Student: The target is CheY, the bacterial chemotaxis protein.
Target sequence: MTRILILDDDYLVRDMLERLMRRARYDVETAEDGAQALRLHRRHPVDLVITGILTPGEKGLGTLAEFRRSDPAVKIIAISGGGRIGPLSGMRAAALSGADRTFAKPVDTALLLAAVEELSAPPRLRSISSFENTPASQGR
Starting binder, a 78-residue minibinder: SEEEEEILKKLKEILAKQSPKDLPKFANALFQRMQEFRKENPDVSPEEIKEIFSFFFKLLDILYDLFPEVLKEQKEQQ

Modelled complex:
């Protein structure tokens, strides 16, 4: 069963995302700050992290980068608020910091579920079969 | 309560008849409304928010239960 860690300092966001993922039959851990999230992951590694990128100050970017540095295999979804830098800049910064997917708030919960399902699927030979059978990816 | 559960059951039936594309929009709208309420009422505690929105959280659970079936149907139609 895929284990998901939800990191956001907003209790309402954490509770709603936790409900969404548990209803989708994932195993869920929650954390309100990056230090707690990193401790949870070290103790009981998760497969995927959903982290809010908080404004102001890009608080979540540091934690995101630490997850990527310490665990190259973990999947990371970043959810960016508007704030001072705007949602597009936050999403771009998260991608540069190692996020596998980025969303702007308010997040489309169905698209979030689809991304979790995609990232939780084991890659087959680094997705070679998917690459060969997915014309859009080769249309480059 | 039994009355809340009956209302939620009827709402689930109504929501199940909606277009698959509309279900995420309803869930997102509920999410947004709760955040707006909290912004408008900064003195309300997290415990009070959970009580005030207890019915909305149950409705979100219903909407989220419908998402996997919507996603499966979308994949089969493609």
């Amino acid at each position: 069963m895929t284990r998901i860690l939800i990191l956001d300092d907003d209790y309402l966001v954490r509770d709603m995302l936790e409900r969404l993922m548990r209803r989708a039959r994932y195993d869920v851990e929650t954390a309100e700050d990056g230090a707690q999230a990193l401790r949870l992951h070290r103790r009981h590694p998760v497969d995927l992290v959903i982290t809010g990128i908080l404004t102001p100050g890009e608080k979540g970017l540091g934690t995101l980068a630490e997850f990527r540095r310490s665990d190259p295999a973990v999947k990371i979804i970043a959810i960016s608020g508007g704030g001072r830098i705007g949602p597009l800049s936050g999403m771009r910064a998260a991608a540069l910091s190692g996020a596998d997917r980025t969303f702007a708030k308010p997040v489309d919960t169905a698209l979030l579920l689809a991304a979790v399902e995609e990232l939780s699927a084991p890659p087959r030979l680094r997705s070679i079969s998917s690459f060969e059978n997915t014309p859009a990816s080769q249309g480059r | 309560s039994e009355e809340e559960e009956e209302i939620l059951k009827k709402l689930k039936e109504i929501l199940a008849k909606q277009s698959p594309k509309d279900l995420p929009k309803f869930a997102n709208a509920l999410f947004q409304r709760m955040q707006e309420f909290r912004k408008e009422n900064p003195d309300v505690s997290p415990e009070e928010i959970k009580e005030i929105f207890s019915f909305f959280f149950k409705l979100l659970d219903i909407l989220y239960d419908l998402f996997p079936e919507v996603l499966k149907e979308q994949k089969e139609q493609q």

Tutor: Structures and outcomes here are computed, not measured: each change in binding reflects how favorably a structure prediction model rates that variant's interface.

Student: The first trial joins three mutations in the starting design, our first reference: N28H and L30E on helix 2, and Y64R on helix 3. Would this variant be preferred over the reference for engaging CheY?

Tutor: No, the reference is predicted to bind far better, so it stays. In the reference, the binder's Asn28 hydrogen-bonds to the target's Thr109, both side chain and backbone, while Tyr64 lies against Arg19, Leu20 and Arg23. Leu30 has no steady contact. With all three changed, the model finds no placement it trusts, so the new contacts can't be read. Y64R probably contributes, since it brings positive charge towards two target arginines, but the trial can't separate the three.

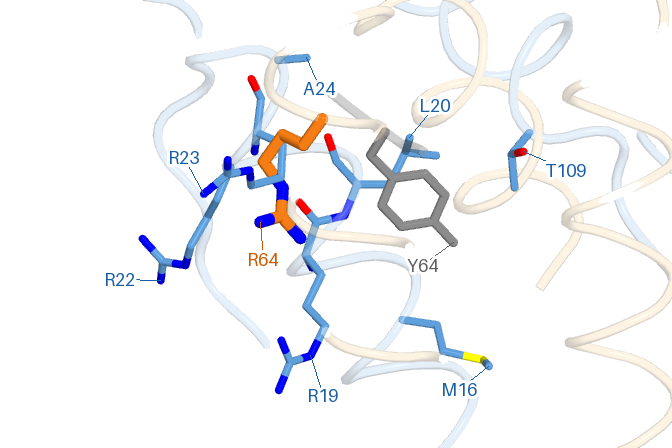
Y64R near the target's Arg19, Leu20 and Arg23, with the variant laid onto the earlier pose; the old side chain is gray, the new one orange and the target's residues blue. Dashes in these pictures mark polar contacts in a single prediction; some don't hold up in repeat predictions, and the text doesn't count them.

Student: Next is P46A alone, at the start of helix 3, where Pro46 rests on the target's Tyr11. Is it likely to hurt the interaction with CheY?

Tutor: Yes, the prediction is a large loss, and the reference keeps its proline. The modelled complex is no longer reliable. Alanine is smaller, so it probably offers Tyr11 less surface to rest against.

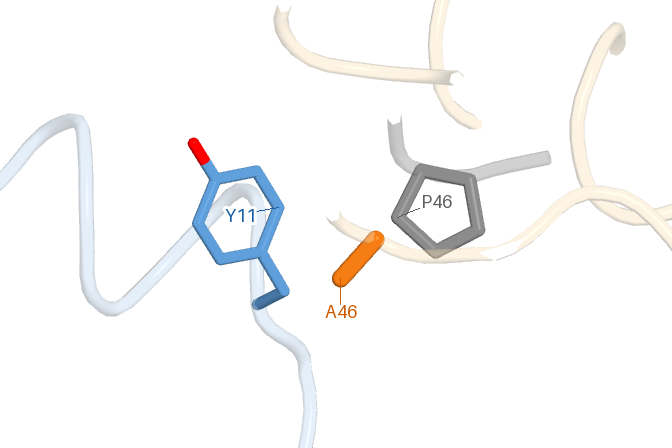
P46A beside the target's Tyr11.

Student: F57L is also a single mutation, in helix 3. Phe57 touches the target's Leu12 and Arg19. Is leucine harmful or helpful to the complex?

Tutor: Helpful, by prediction, and F57L joins the reference. Leu57 keeps Arg19 but gives up Leu12. Elsewhere, the binder's Lys50 gains a salt bridge with the target's Asp15, while Ile49 loses Tyr11 and Asp61 loses its packing on Arg23. The smaller side chain may let the interface settle differently, with the new charge pair outweighing what is lost.

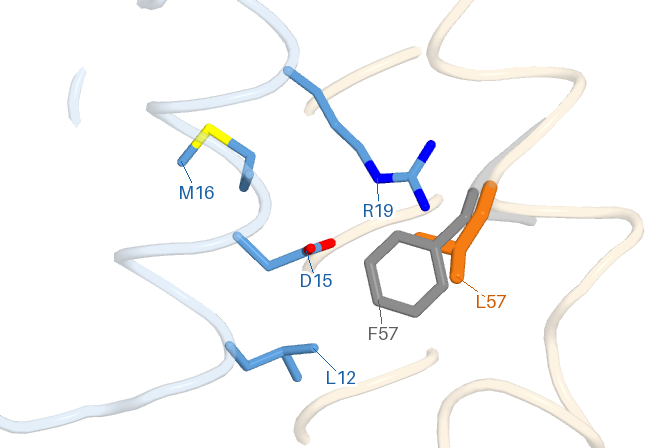
F57L with the target's Leu12, Asp15, Met16 and Arg19.

Student: Y64F returns to position 64, where Tyr64 now touches the target's Met16, Arg19, Leu20 and Arg23. Does it leave binding unchanged?

Tutor: No, predicted binding goes up, and Phe64 is carried forward. The ring keeps all those neighbors and adds Thr109. The mutation removes only a hydroxyl, which had no hydrogen bond to the target in the model, so a purely nonpolar ring probably suits this largely greasy spot better.

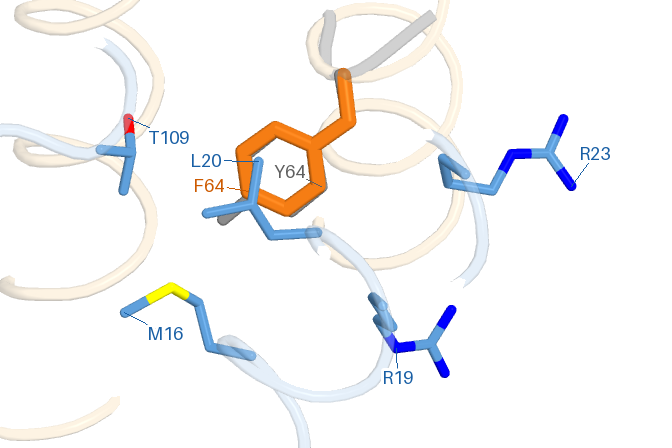
Y64F among the target's Met16, Arg19, Leu20, Arg23 and Thr109.

Student: Now three together: R38F on helix 2, with D61L and F64N on helix 3. Arg38 forms a salt bridge with the target's Asp10, and Asp61 forms one with Arg19. Would this variant be preferred over the reference?

Tutor: No, the reference is predicted to be far better and stands. The model can't place this variant dependably. The mutations remove two charged partners and swap the Phe64 ring for a small polar side chain. Losing those charge pairs is a likely reason, though no single mutation can be blamed.

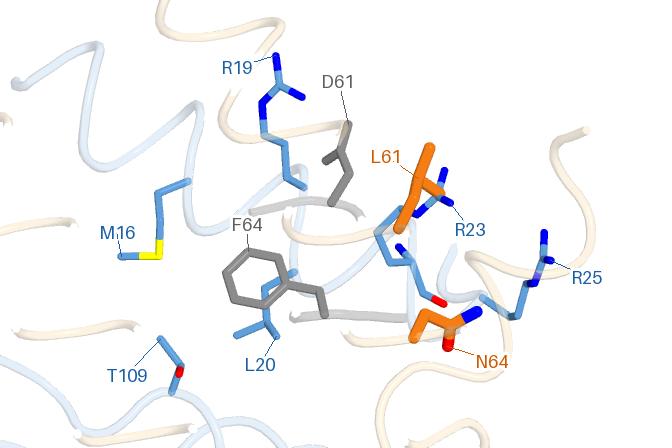
D61L and F64N near the target's Met16, Arg19, Leu20 and Arg23, with the variant laid onto the earlier pose.

Student: Another trio, all on helix 2: F31M, Q35M and R38D. Phe31 sits on the target's Leu12, Val13 and Met16, and Gln35 makes only marginal contact. Is the set likely to hurt the interaction?

Tutor: Yes, it is predicted to bind worse, and the reference stays. This time the pose is readable. Met31 keeps Met16 and picks up Thr109 but loses Leu12 and Val13, whereas Met35 gains those two. Asp38 hydrogen-bonds to the target's Tyr11, but the salt bridge with Asp10 is gone. Placing an acid near an acid is a plausible cost, though the three mutations remain tangled.

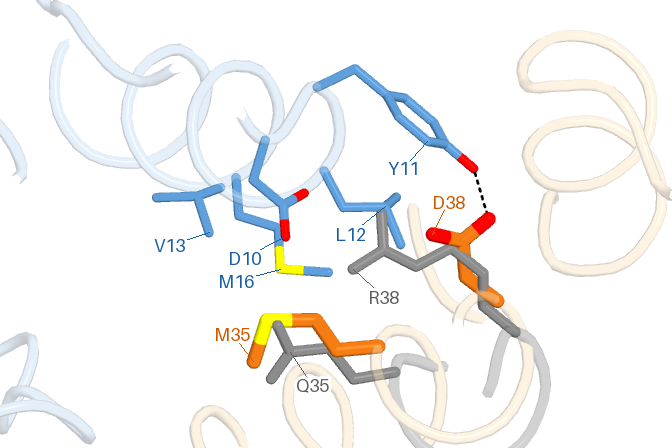
Q35M and R38D near the target's Asp10, Tyr11, Leu12 and Val13.

Student: M34R is a single mutation on helix 2. Met34 only grazes the target's Leu12. Is arginine there harmful or helpful?

Tutor: Harmful, and the predicted drop is large, so Met34 remains. No trustworthy arrangement emerges for the complex. A long, charged side chain probably fits poorly beside nonpolar Leu12, even where the original contact was slight.

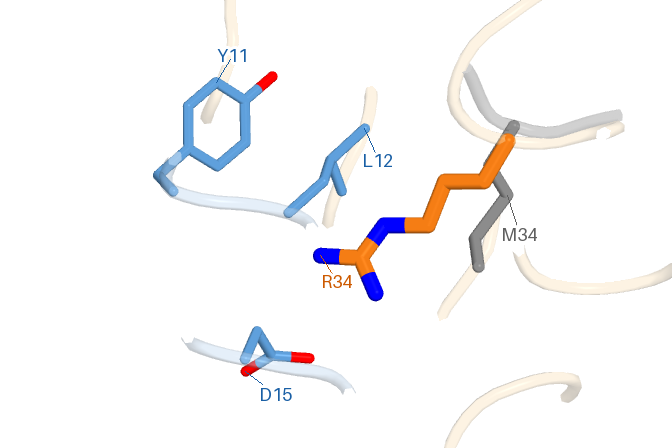
M34R near the target's Tyr11, Leu12 and Asp15, with the variant laid onto the earlier pose.

Student: L57M tests position 57 again, where Leu57 packs on the target's Arg19. Does it leave binding unchanged?

Tutor: No, predicted binding falls sharply, and the reference keeps leucine. The model loses confidence in the pose. Both side chains are nonpolar and similar in size, and the contacts don't explain so large a drop.

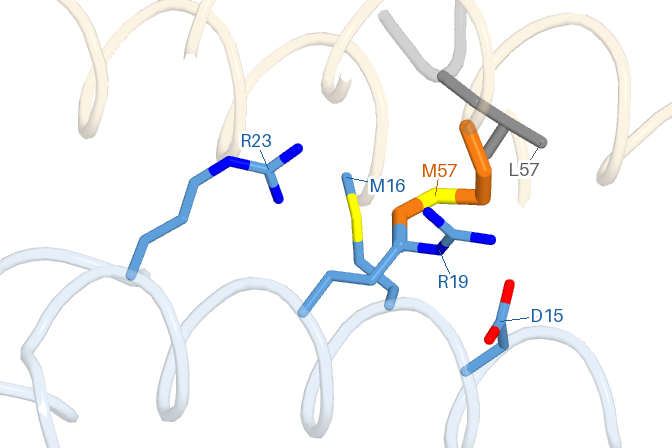
L57M with the target's Asp15, Met16, Arg19 and Arg23.

Student: The next variant combines P24N on helix 2 with I62V and P68I on helix 3. Pro24 packs on the target's Ala110; Ile62 and Pro68 have no steady contact. Would it be preferred over the reference?

Tutor: Yes, it is predicted to bind better, and all three mutations enter the reference. Asn24 trades Ala110 for packing on Asp108 and hydrogen bonds to Thr109, side chain and backbone. Ile68 now reaches Arg23 and Ala24, while Val62 still touches nothing steadily. The binder's Asp61 also regains a salt bridge with Arg23, though Phe67 loses Leu20 and Leu113. The new polar contacts at Asn24 are a likely help, but the gain belongs to the set.

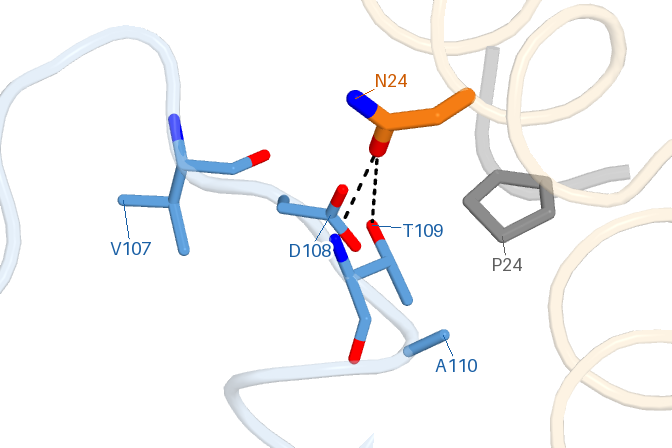
P24N with the target's Val107, Asp108, Thr109 and Ala110.

Student: Then N28K, L57Y and I68E together. Asn28 now lies only lightly against the target's Pro106 and Val107, Leu57 touches Met16 and Arg19, and Ile68 covers Arg23 and Ala24. Is the combination likely to hurt the interaction?

Tutor: Yes, a large loss is predicted, and the reference is unchanged. Lys28 packs on Pro106, but Tyr57 keeps only Arg19, and Glu68 keeps only Ala24. The binder's Asp61 also loses its salt bridge with Arg23. Those losses probably outweigh the gain at Lys28, without showing which mutation matters most.

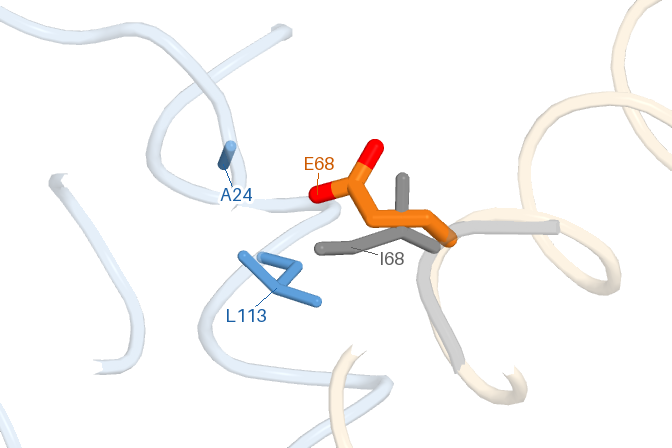
I68E near the target's Ala24 and Leu113, with the old binder laid onto the new pose.

Student: F31H on helix 2 comes with L60Q and F67T on helix 3. Phe31 contacts the target's Leu12, Val13 and Met16, Leu60 contacts Met16, and Phe67 contacts Thr109. Is this harmful or helpful?

Tutor: Helpful, according to the model, and the trio is carried forward. His31 keeps all three of its neighbors. Gln60 exchanges Met16 for a hydrogen bond to Arg19, and Thr67 moves from Thr109 to Ala110. The binder's Asn28 also gains a hydrogen bond to the backbone of Val107. Extra polar pairing may explain the improvement, but the three aren't tested separately.

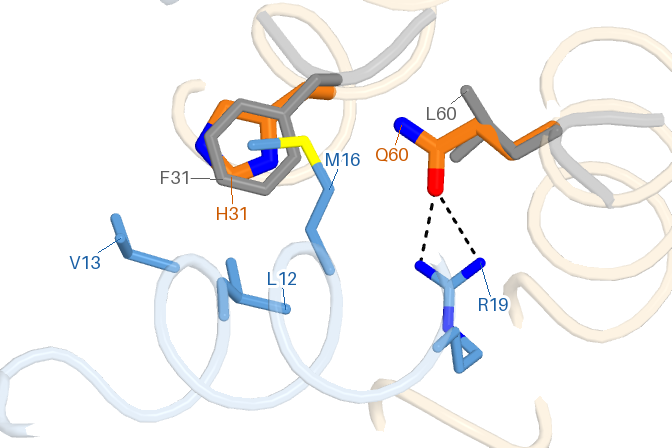
F31H and L60Q with the target's Leu12, Val13, Met16 and Arg19.

Student: N24R, F64E and I68W come next, replacing the asparagine that bonds to the target's Thr109, the ring on Met16 and Leu20, and the isoleucine on Arg23 and Ala24. Does this leave binding unchanged?

Tutor: No, it goes down a long way in the prediction, and the reference holds. There is no dependable pose to read. Glutamate could in principle attract nearby Arg19, but it gives up the nonpolar ring that Met16 and Leu20 had, which is a likely part of the cost.

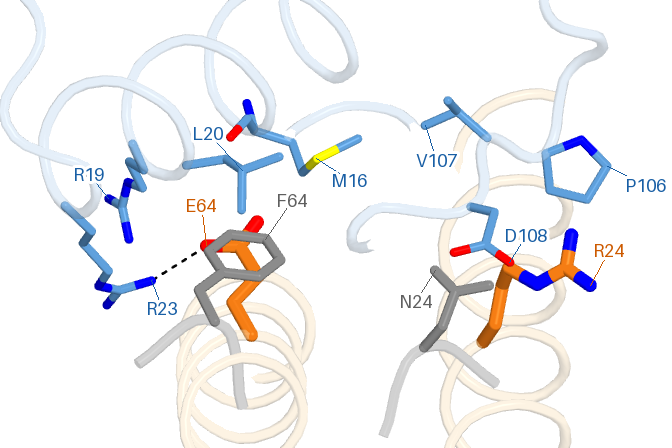
N24R and F64E near the target's Met16, Arg19, Leu20, Val107 and Asp108.

Student: R38F appears again, now with D65N and I68P. Asp65 forms a salt bridge with the target's Arg23. Would this variant be preferred over the reference?

Tutor: No, the reference is predicted to be far stronger and stays in place. The modelled interface is too uncertain to interpret. R38F and D65N each remove a charge that faces an opposite one, on Asp10 and Arg23, so lost attraction is a reasonable inference for the set.

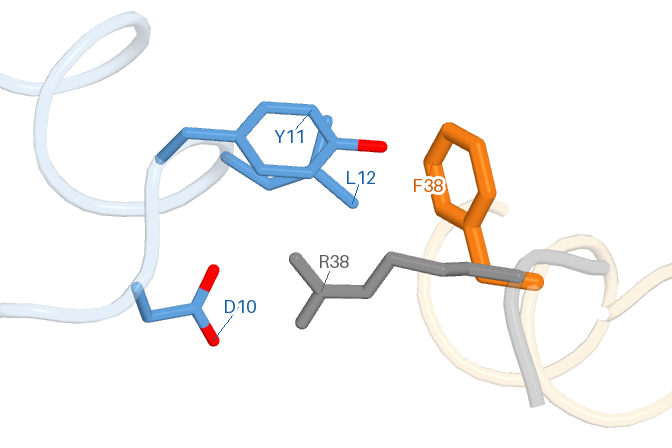
R38F near the target's Asp10, Tyr11 and Leu12, with the variant laid onto the earlier pose.

Student: R38K, F64K and D65E include two swaps that preserve charge. Is the trio likely to hurt the interaction?

Tutor: Yes, severely, by prediction, so the reference stays. Again the model commits to no clear pose. Lys64 is the most drastic change, putting a positive charge where a ring sat beside the target's Arg19, and repulsion probably contributes. Whether R38K or D65E would be tolerated alone is unknown.

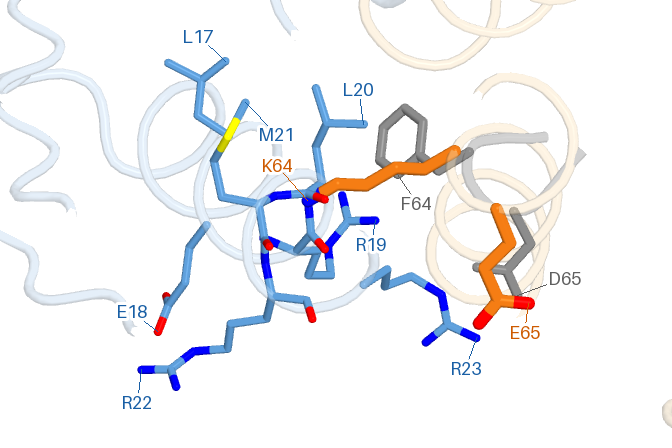
F64K and D65E near the target's Arg19, Leu20, Arg22 and Arg23, with the variant laid onto the earlier pose.

Student: H31F restores the earlier phenylalanine, alongside S45A in the loop before helix 3 and I68R. Ser45 barely meets the target's Tyr11. Harmful or helpful?

Tutor: Harmful, on the model's reckoning, though less drastically, and the reference keeps His31, Ser45 and Ile68. Phe31 holds the same neighbors as His31, and Ala45 has no steady contact. Arg68 gains Leu113 and a hydrogen bond to the backbone of Arg23, yet the binder's Asp65 no longer packs on Arg23, and Phe64 loses Arg19. Arg68 crowding like-charged Arg23 may be part of it.

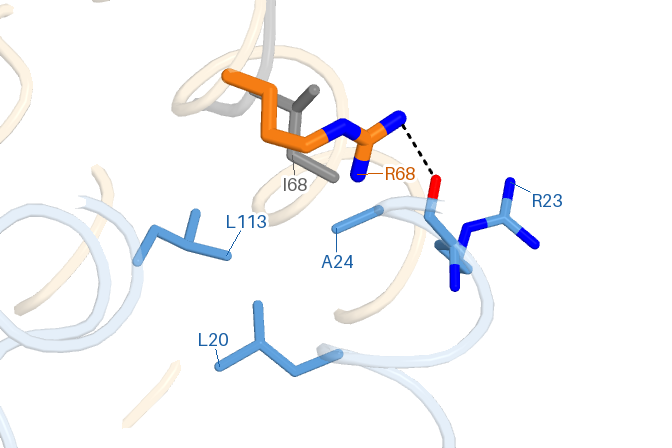
I68R with the target's Leu20, Arg23, Ala24 and Leu113.

Student: P46R revisits the proline on the target's Tyr11, by itself. Does it leave binding unchanged?

Tutor: Yes, roughly unchanged in the prediction, so the reference keeps Pro46. Arg46 still packs on Tyr11, which may be why it fares unlike alanine. Against that, it sits near the like-charged Arg14, and the binder's Lys50 and Leu57 lose their packing on Asp15 and Arg19.

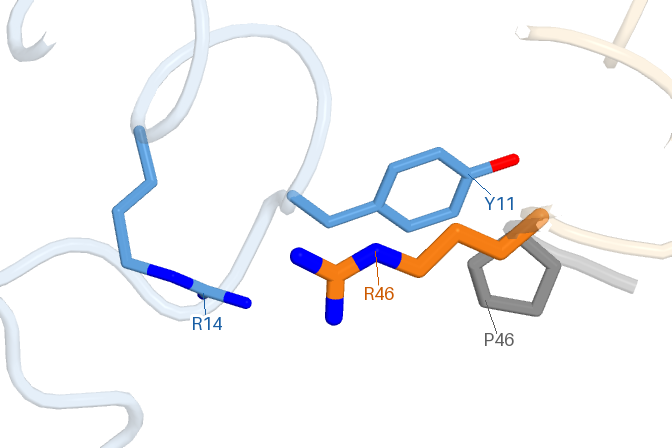
P46R with the target's Tyr11 and Arg14.

Student: So which design is best overall?

Tutor: The reference left by the F31H, L60Q and F67T trial, predicted to be far better than the starting design.
Final binder: SEEEEEILKKLKEILAKQSPKDLNKFANALHQRMQEFRKENPDVSPEEIKEIFSFFLKLQDVLFDLTIEVLKEQKEQQ

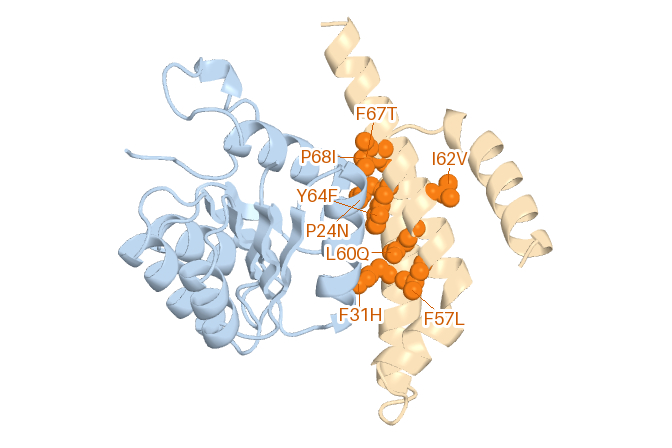
The whole final complex, with the target pale blue, the binder pale orange and the side chains that differ from the start shown as orange spheres.

Student: What does CheY want from a binder, then?

Tutor: The predictions favor a nonpolar core edged with matched charges. At position 64, an aromatic ring suits Met16 and Leu20, with Phe ahead of Tyr; Arg, Asn, Glu and Lys all appear only in losing sets. Position 57 favors Leu over Phe and, much more strongly, over Met, for reasons the contacts don't reveal. Position 46 needs enough bulk to cover Tyr11: Pro and Arg serve about equally, Ala does not. Position 34 should not take Arg.

For charge, the model favors Arg38 facing Asp10, Lys50 facing Asp15, Asp61 and Asp65 facing Arg19 and Arg23, and Lys75 facing Glu117. Every set that alters 38, 61 or 65 loses, but always with other mutations present, and Lys50 and Lys75 are never varied. Asn24 near Thr109, His31 on Leu12, Val13 and Met16, Gln60 by Arg19 and Ile68 over Arg23 and Ala24 arrive in winning sets, so their individual worth is less certain.

What to avoid, then, is positive charge pushed towards Arg19 and Arg23, an acid facing Asp10, and small or polar replacements for the ring at 64.